Engineer: The target is a cytochrome c domain-containing protein from Gammaproteobacteria: MIEGIEMKKYIGLLAVASMAVMNTAQAAGNIETGRALSTQCSFCHGTYGMSSSEQFPNIAGQKESYLVTQLKKYKSGDRADVTMAAIVGPLNDQNIEDLAAYFAANSTVASYDFATETLLIPYLGIGDSMFQVELKLSSPDPLTFTVSGVQER

The starting binder is a nanobody: QVQLVESGGGSVQAGGSLRLSCAASGTDLSSYIFGWFRQAPGKEREGVAALLVSEGKTYYADSVKGRFTVSLDNAKNTVYLQMNSLKPEDTALYYCAAKDVKNLFFYGLRAFDYWGQGTQVTVSA

Modelled complex:
Amino acid sequence: MIEGIEMKKYIGLLAVASMAVMNTAQAAGNIETGRALSTQCSFCHGTYGMSSSEQFPNIAGQKESYLVTQLKKYKSGDRADVTMAAIVGPLNDQNIEDLAAYFAANSTVASYDFATETLLIPYLGIGDSMFQVELKLSSPDPLTFTVSGVQER
Amino acid sequence: QVQLVESGGGSVQAGGSLRLSCAASGTDLSSYIFGWFRQAPGKEREGVAALLVSEGKTYYADSVKGRFTVSLDNAKNTVYLQMNSLKPEDTALYYCAAKDVKNLFFYGLRAFDYWGQGTQVTVSA
């Protein structure tokens, strides 16, 4: 009789703890979900956040925290723009985190990592397709690279 | 399909008030965001106000905050724009627009799918 009452109490506590862990696991931005959501952004800001219009800025490679802050301001109305409000207003906070993670990861700047001897080309256009290309240094003299990775974007 | 018909435009002296109406037909409005836009001669069209119906959330351009109020009468399927303390620079053709927020496709570069034909507001000094 007494054991049954205490068992229900402990089971309730475990359920609450499990829900709390699940909520914290979803706080970070998810690039794949951000990519799926990004279609509605690309009509104005361009494929991958690279705009072809003077009216709409590039957002590819922008700092992730800046993107989160600005999207939240559009959603709250603190940054006024009726068109962006129409796009961002229906989004929840996790959607905003996911979009920011996706666009921040779309750097357009080629970079070389001296530790791995790898040149990263984030956007290489071949026909109608865009690729991320990774080149590994194979010789410093003559300067030679080999393709070590290709990811269609 | 949603059809939008604006009314309530007219002429008023500076400091006056007008209420614009946008009668919406053809659907349940619960998944929609409504927008009010305006275009003065020789200027680009600009967003004035919006209402996200599902949350009752309103949005305003900085130039109209505190003077304009957007609202919805669900019984009449009508969105209103109450315009107070009107200024000559508020003179424009005013448009109602609507977007189903579940529809992710954009027609051209416009954020809103349905547009009214507009109603003229003229504010004299």

With both chains numbered sequentially, where does it sit?

Analyst: On a largely helical surface. Binder CDR2 meets target K75 to G77, A85 and P90, while CDR3 reaches Q40, F43, F56, A86, I87 and P90. All structures and outcomes here are computed, with no experimental check. Each mutant is compared with the reference, the best design so far.

Engineer: I'm deciding whether to order L52N. Does it bind better or worse than the reference?

Analyst: Far worse, by prediction. L52 in CDR2 rests against target P90, and with asparagine the binder has no reliable placement. A polar amide probably makes a poor partner for proline's hydrocarbon ring.

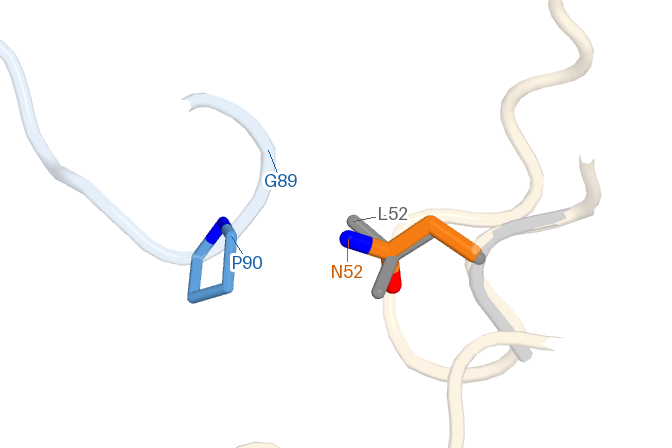
L52N near target G89 and P90, with the old side chain gray, the new one orange and target residues blue. Only one of the repeated predictions is pictured each time, with dashes for its possible hydrogen bonds; the text goes by what most predictions agree on, which may be fewer bonds.

Engineer: Is binding worse or better with L104G?

Analyst: Predicted to be worse. This CDR3 position only grazes target Q40, before and after. Binder E44 gains a hydrogen bond to target Q55, but binder F106 leaves target F43 and I87. Glycine may loosen the loop.

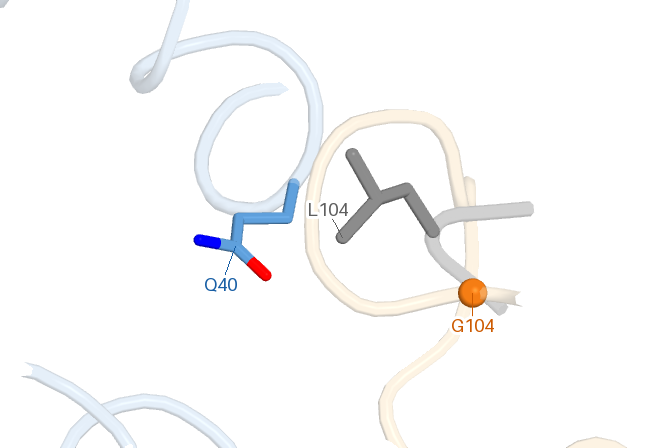
L104G beside target Q40.

Engineer: Does L109G show enhanced affinity?

Analyst: No, predicted affinity is comparable, so the reference stays. L109 in CDR3 lies against target F56, whereas glycine just brushes F43 and C44. Binder F105 picks up target F43, which may compensate.

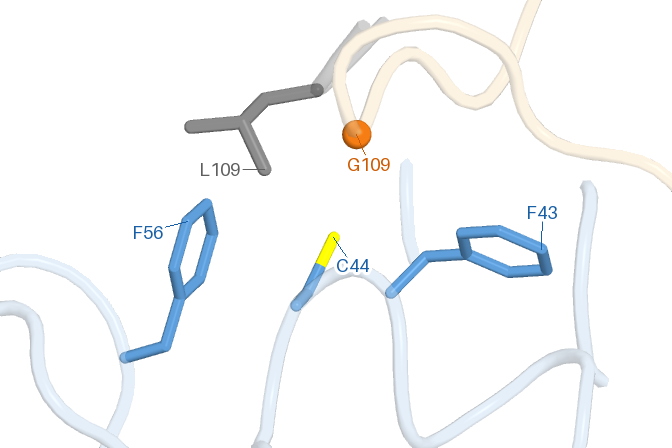
L109G with target F43, C44 and F56.

Engineer: Does Y59R compromise recognition?

Analyst: Yes, severely in the prediction. Y59 in CDR2 hydrogen-bonds to the backbone of target K75 and lies against K75, G77 and A85. The mutant finds no dependable pose. Arginine can donate hydrogen bonds, but presumably cannot replace the ring's packing.

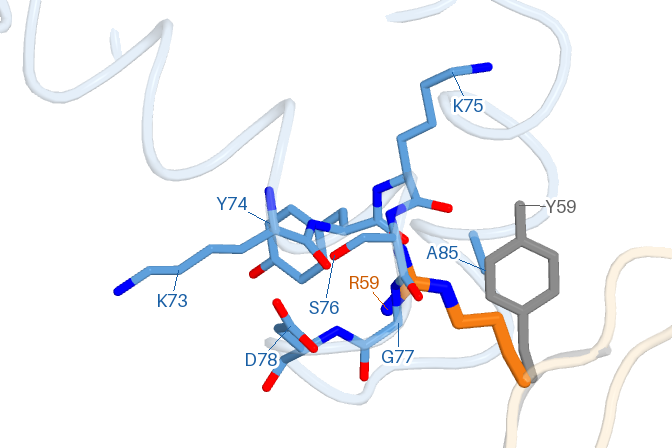
Y59R laid onto the reference pose, near target K73 to D78 and A85.

Engineer: Would L52F be a stronger or weaker candidate?

Analyst: Much weaker, the prediction suggests. Leucine's contact with target P90 gives way to an uncertain docking. Phenylalanine is hydrophobic too, so size or shape seems to matter as well.

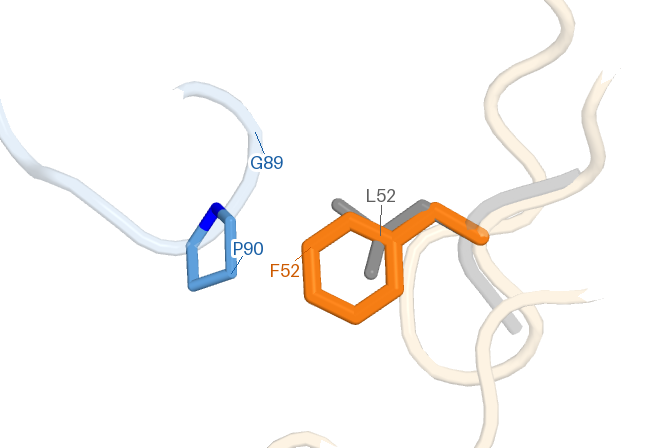
L52F near target G89 and P90.

Engineer: Characterise the outcome of L52S.

Analyst: Greatly impaired predicted binding, with no settled pose. Serine is small and polar, and probably leaves target P90 uncovered where leucine shields it.

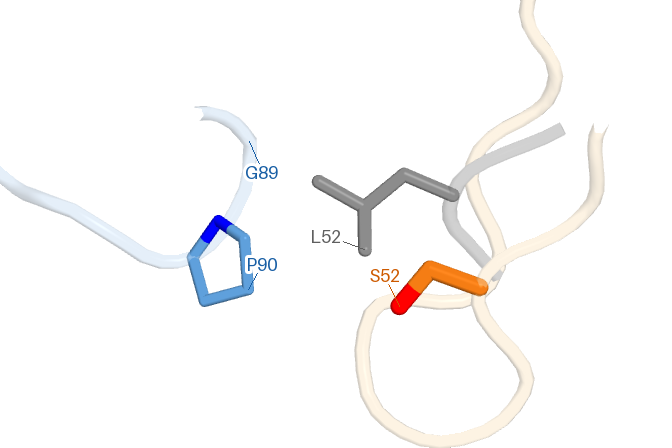
L52S near target G89 and P90.

Engineer: If I order F112I, should I expect better or worse binding?

Analyst: Expect a steep drop. F112 in CDR3 presses against target A86, and the isoleucine mutant cannot be placed reliably. The broad ring may be needed to cover that alanine or to support the loop.

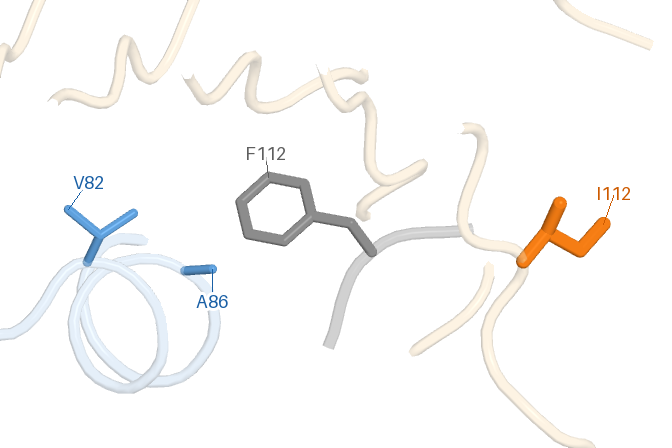
F112I laid onto the reference pose, near target V82 and A86.

Engineer: Is binding worse or better with L52T?

Analyst: Far worse as modelled, again without a trustworthy pose. Threonine offers a methyl group, but it is shorter and more polar than leucine, and probably cannot cover target P90 as well.

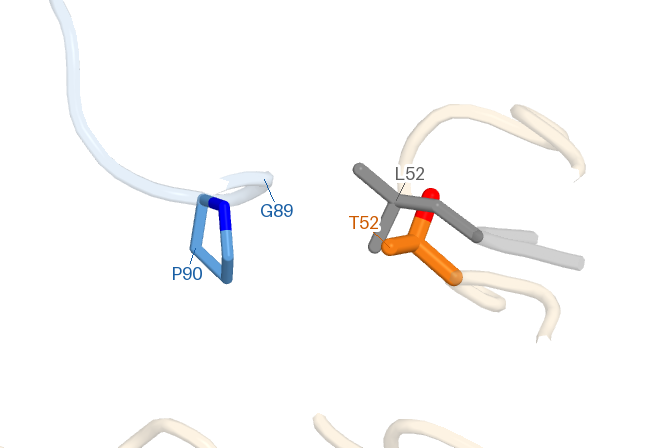
L52T near target G89 and P90.

Engineer: Does E55W enhance affinity?

Analyst: No, predicted affinity is sharply diminished. E55 in CDR2 only skims target K75 and G89, yet tryptophan leaves the docking unresolved. Such light contacts don't explain that, though added bulk or lost charge near the lysine might.

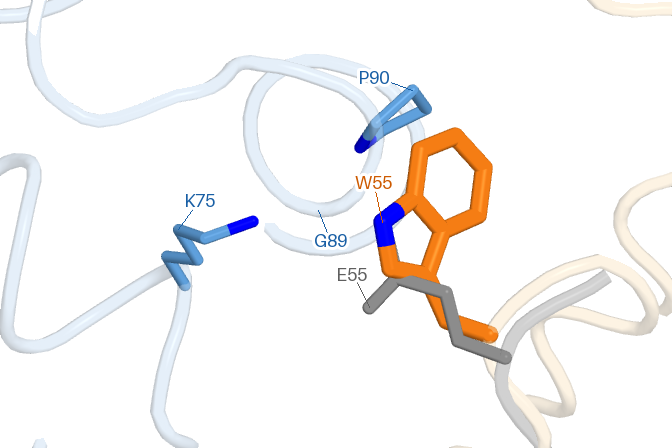
E55W laid onto the reference pose, near target K75, G89 and P90.

Engineer: Does G108P compromise recognition?

Analyst: No, predicted recognition improves, and this mutant becomes the reference. G108 in CDR3 has no steady contact, while proline sits against target Q40. Binder L104 gains a backbone hydrogen bond to Q40 and packing with target L91, and binder F105 meets target A36. Binder F106 gives up target Q40, F43 and I87, so those contacts appear replaceable. Proline restricts the backbone and may hold the loop in this new arrangement.

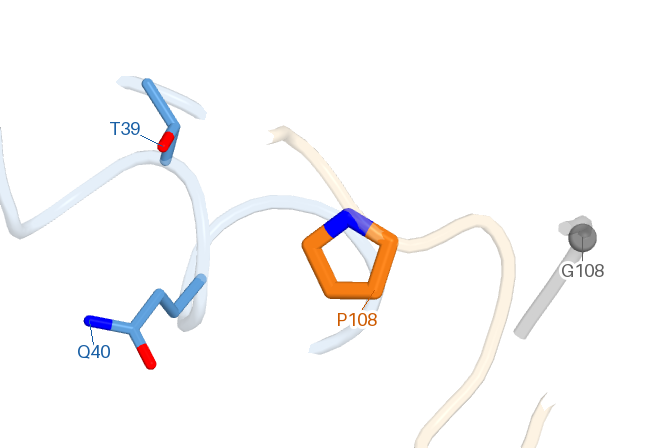
G108P near target T39 and Q40, with the old binder laid onto the new pose.

Engineer: Would adding Y59D make a stronger or weaker candidate?

Analyst: Far weaker, it appears from the prediction, with no credible pose. Aspartate lacks tyrosine's ring for covering target K75, G77 and A85, and when charged it cannot donate a hydrogen bond to the K75 backbone.

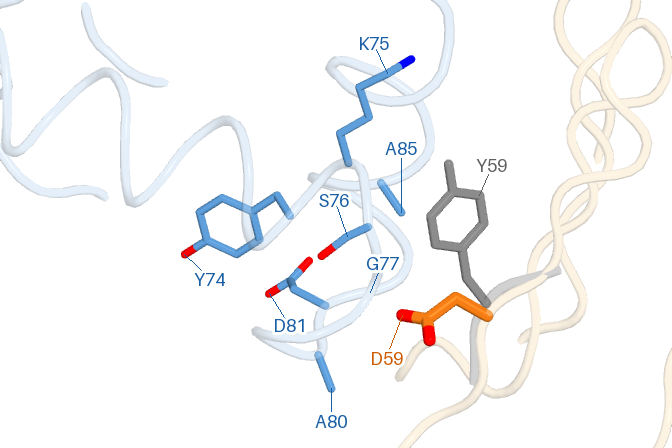
Y59D laid onto the reference pose, near target Y74 to G77, A80, D81 and A85.

Engineer: Characterise the outcome of K99M.

Analyst: Heavily impaired binding is predicted. K99 in CDR3 makes only glancing contact with target A86 and I87, yet methionine leaves the binder's position uncertain. The two side chains are similar in shape, so the charged amine may matter, perhaps within the binder.

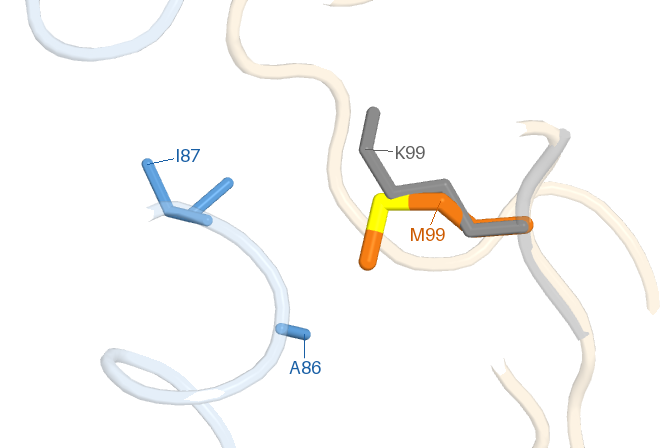
K99M laid onto the reference pose, near target A86 and I87.

Engineer: I'm considering ordering K99D. Better or worse?

Analyst: Much worse in the prediction, and the docking is again unreliable. Aspartate shortens the side chain and reverses its charge. That fits a need for lysine's positive charge, though its faint contacts with target A86 and I87 don't show why.

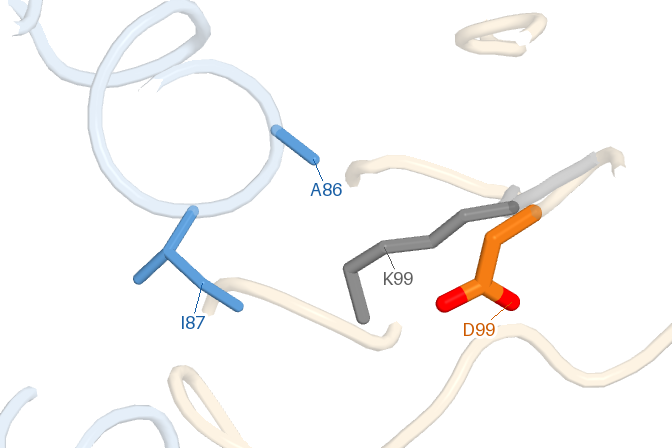
K99D laid onto the reference pose, near target A86 and I87.

Engineer: Is binding worse or better with F112E?

Analyst: Computed to be far worse, with no convincing placement. Glutamate replaces the ring against target A86 with a charge, which is likely costly beside a methyl group. Together with isoleucine's result, this points to a need for the ring.

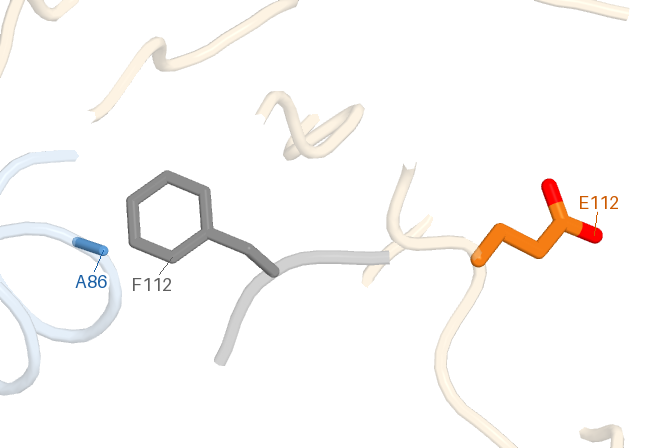
F112E laid onto the reference pose, near target A86.

Engineer: Does F105Y show enhanced affinity?

Analyst: Yes, predicted affinity is enhanced, and it joins G108P in the reference. Both rings at this CDR3 position rest on target A36 and L37, so the contacts don't explain the gain. The added hydroxyl may suit a partly exposed edge.

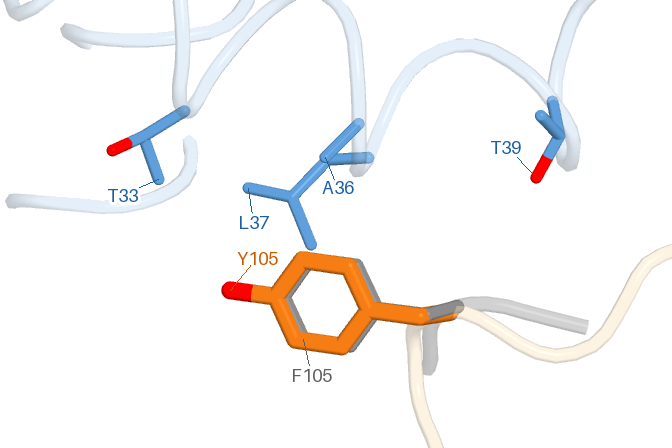
F105Y with target T33, A36, L37 and T39.

Engineer: Does V101R compromise recognition?

Analyst: Yes, predicted recognition suffers greatly. Arginine at this CDR3 position still meets target P90, as valine does. Binder I33 gains P90 and binder P108 gains target T39, but binder L52 loses its hold on P90. The long, charged side chain may disrupt the close fit around that proline.

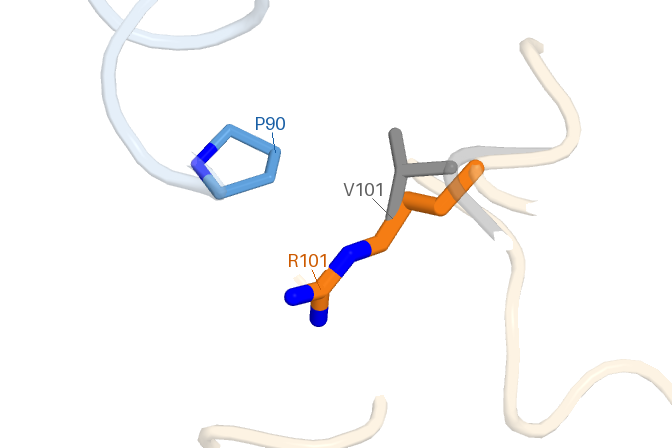
V101R beside target P90.

Engineer: Would Y59W be a stronger or weaker candidate?

Analyst: Neither; it is predicted to be equivalent, so tyrosine stays. Tryptophan keeps the hydrogen bond to the target K75 backbone and the contact with A85, trading packing at K75 and G77 for G89. Binder K57 loses its hydrogen bond to the target S76 backbone. An aromatic ring bearing a donor seems to be what this position needs.

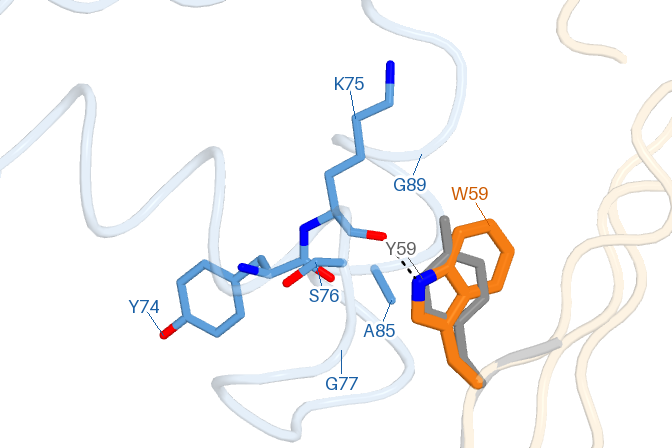
Y59W with target Y74 to G77, A85 and G89.

Engineer: Which design is best overall?

Analyst: The one carrying G108P and F105Y: QVQLVESGGGSVQAGGSLRLSCAASGTDLSSYIFGWFRQAPGKEREGVAALLVSEGKTYYADSVKGRFTVSLDNAKNTVYLQMNSLKPEDTALYYCAAKDVKNLYFYPLRAFDYWGQGTQVTVSA

It is predicted to bind far better than the start, although confidence in its interface is only moderate.

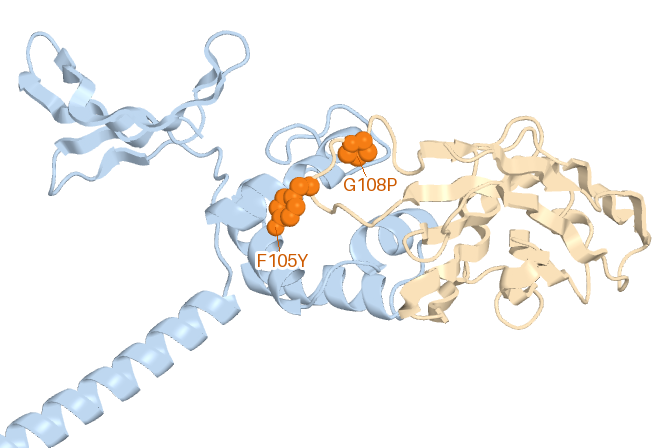
The final complex, with the target pale blue, the binder pale orange and the side chains that differ from the start as orange spheres.

Engineer: What does this target want from a binder?

Analyst: The predictions favor close nonpolar packing around target P90 and A86, supplied by binder L52, V101 and F112. Along the target K75 backbone, they favor an aromatic hydrogen-bond donor at binder position 59, either tyrosine or tryptophan. In CDR3 they favor P108 against target Q40, Y105 over A36 and L37, and L104 reaching Q40 and L91. Binder L109 appears dispensable, at least in the starting design.

They disfavor polar or bulkier replacements for binder L52, charge at 59, 101 or 112, loss of the ring at 112, and glycine at 104. They also favor keeping binder E55 and K99, where even lightly contacting side chains prove costly to replace in the mutants modelled.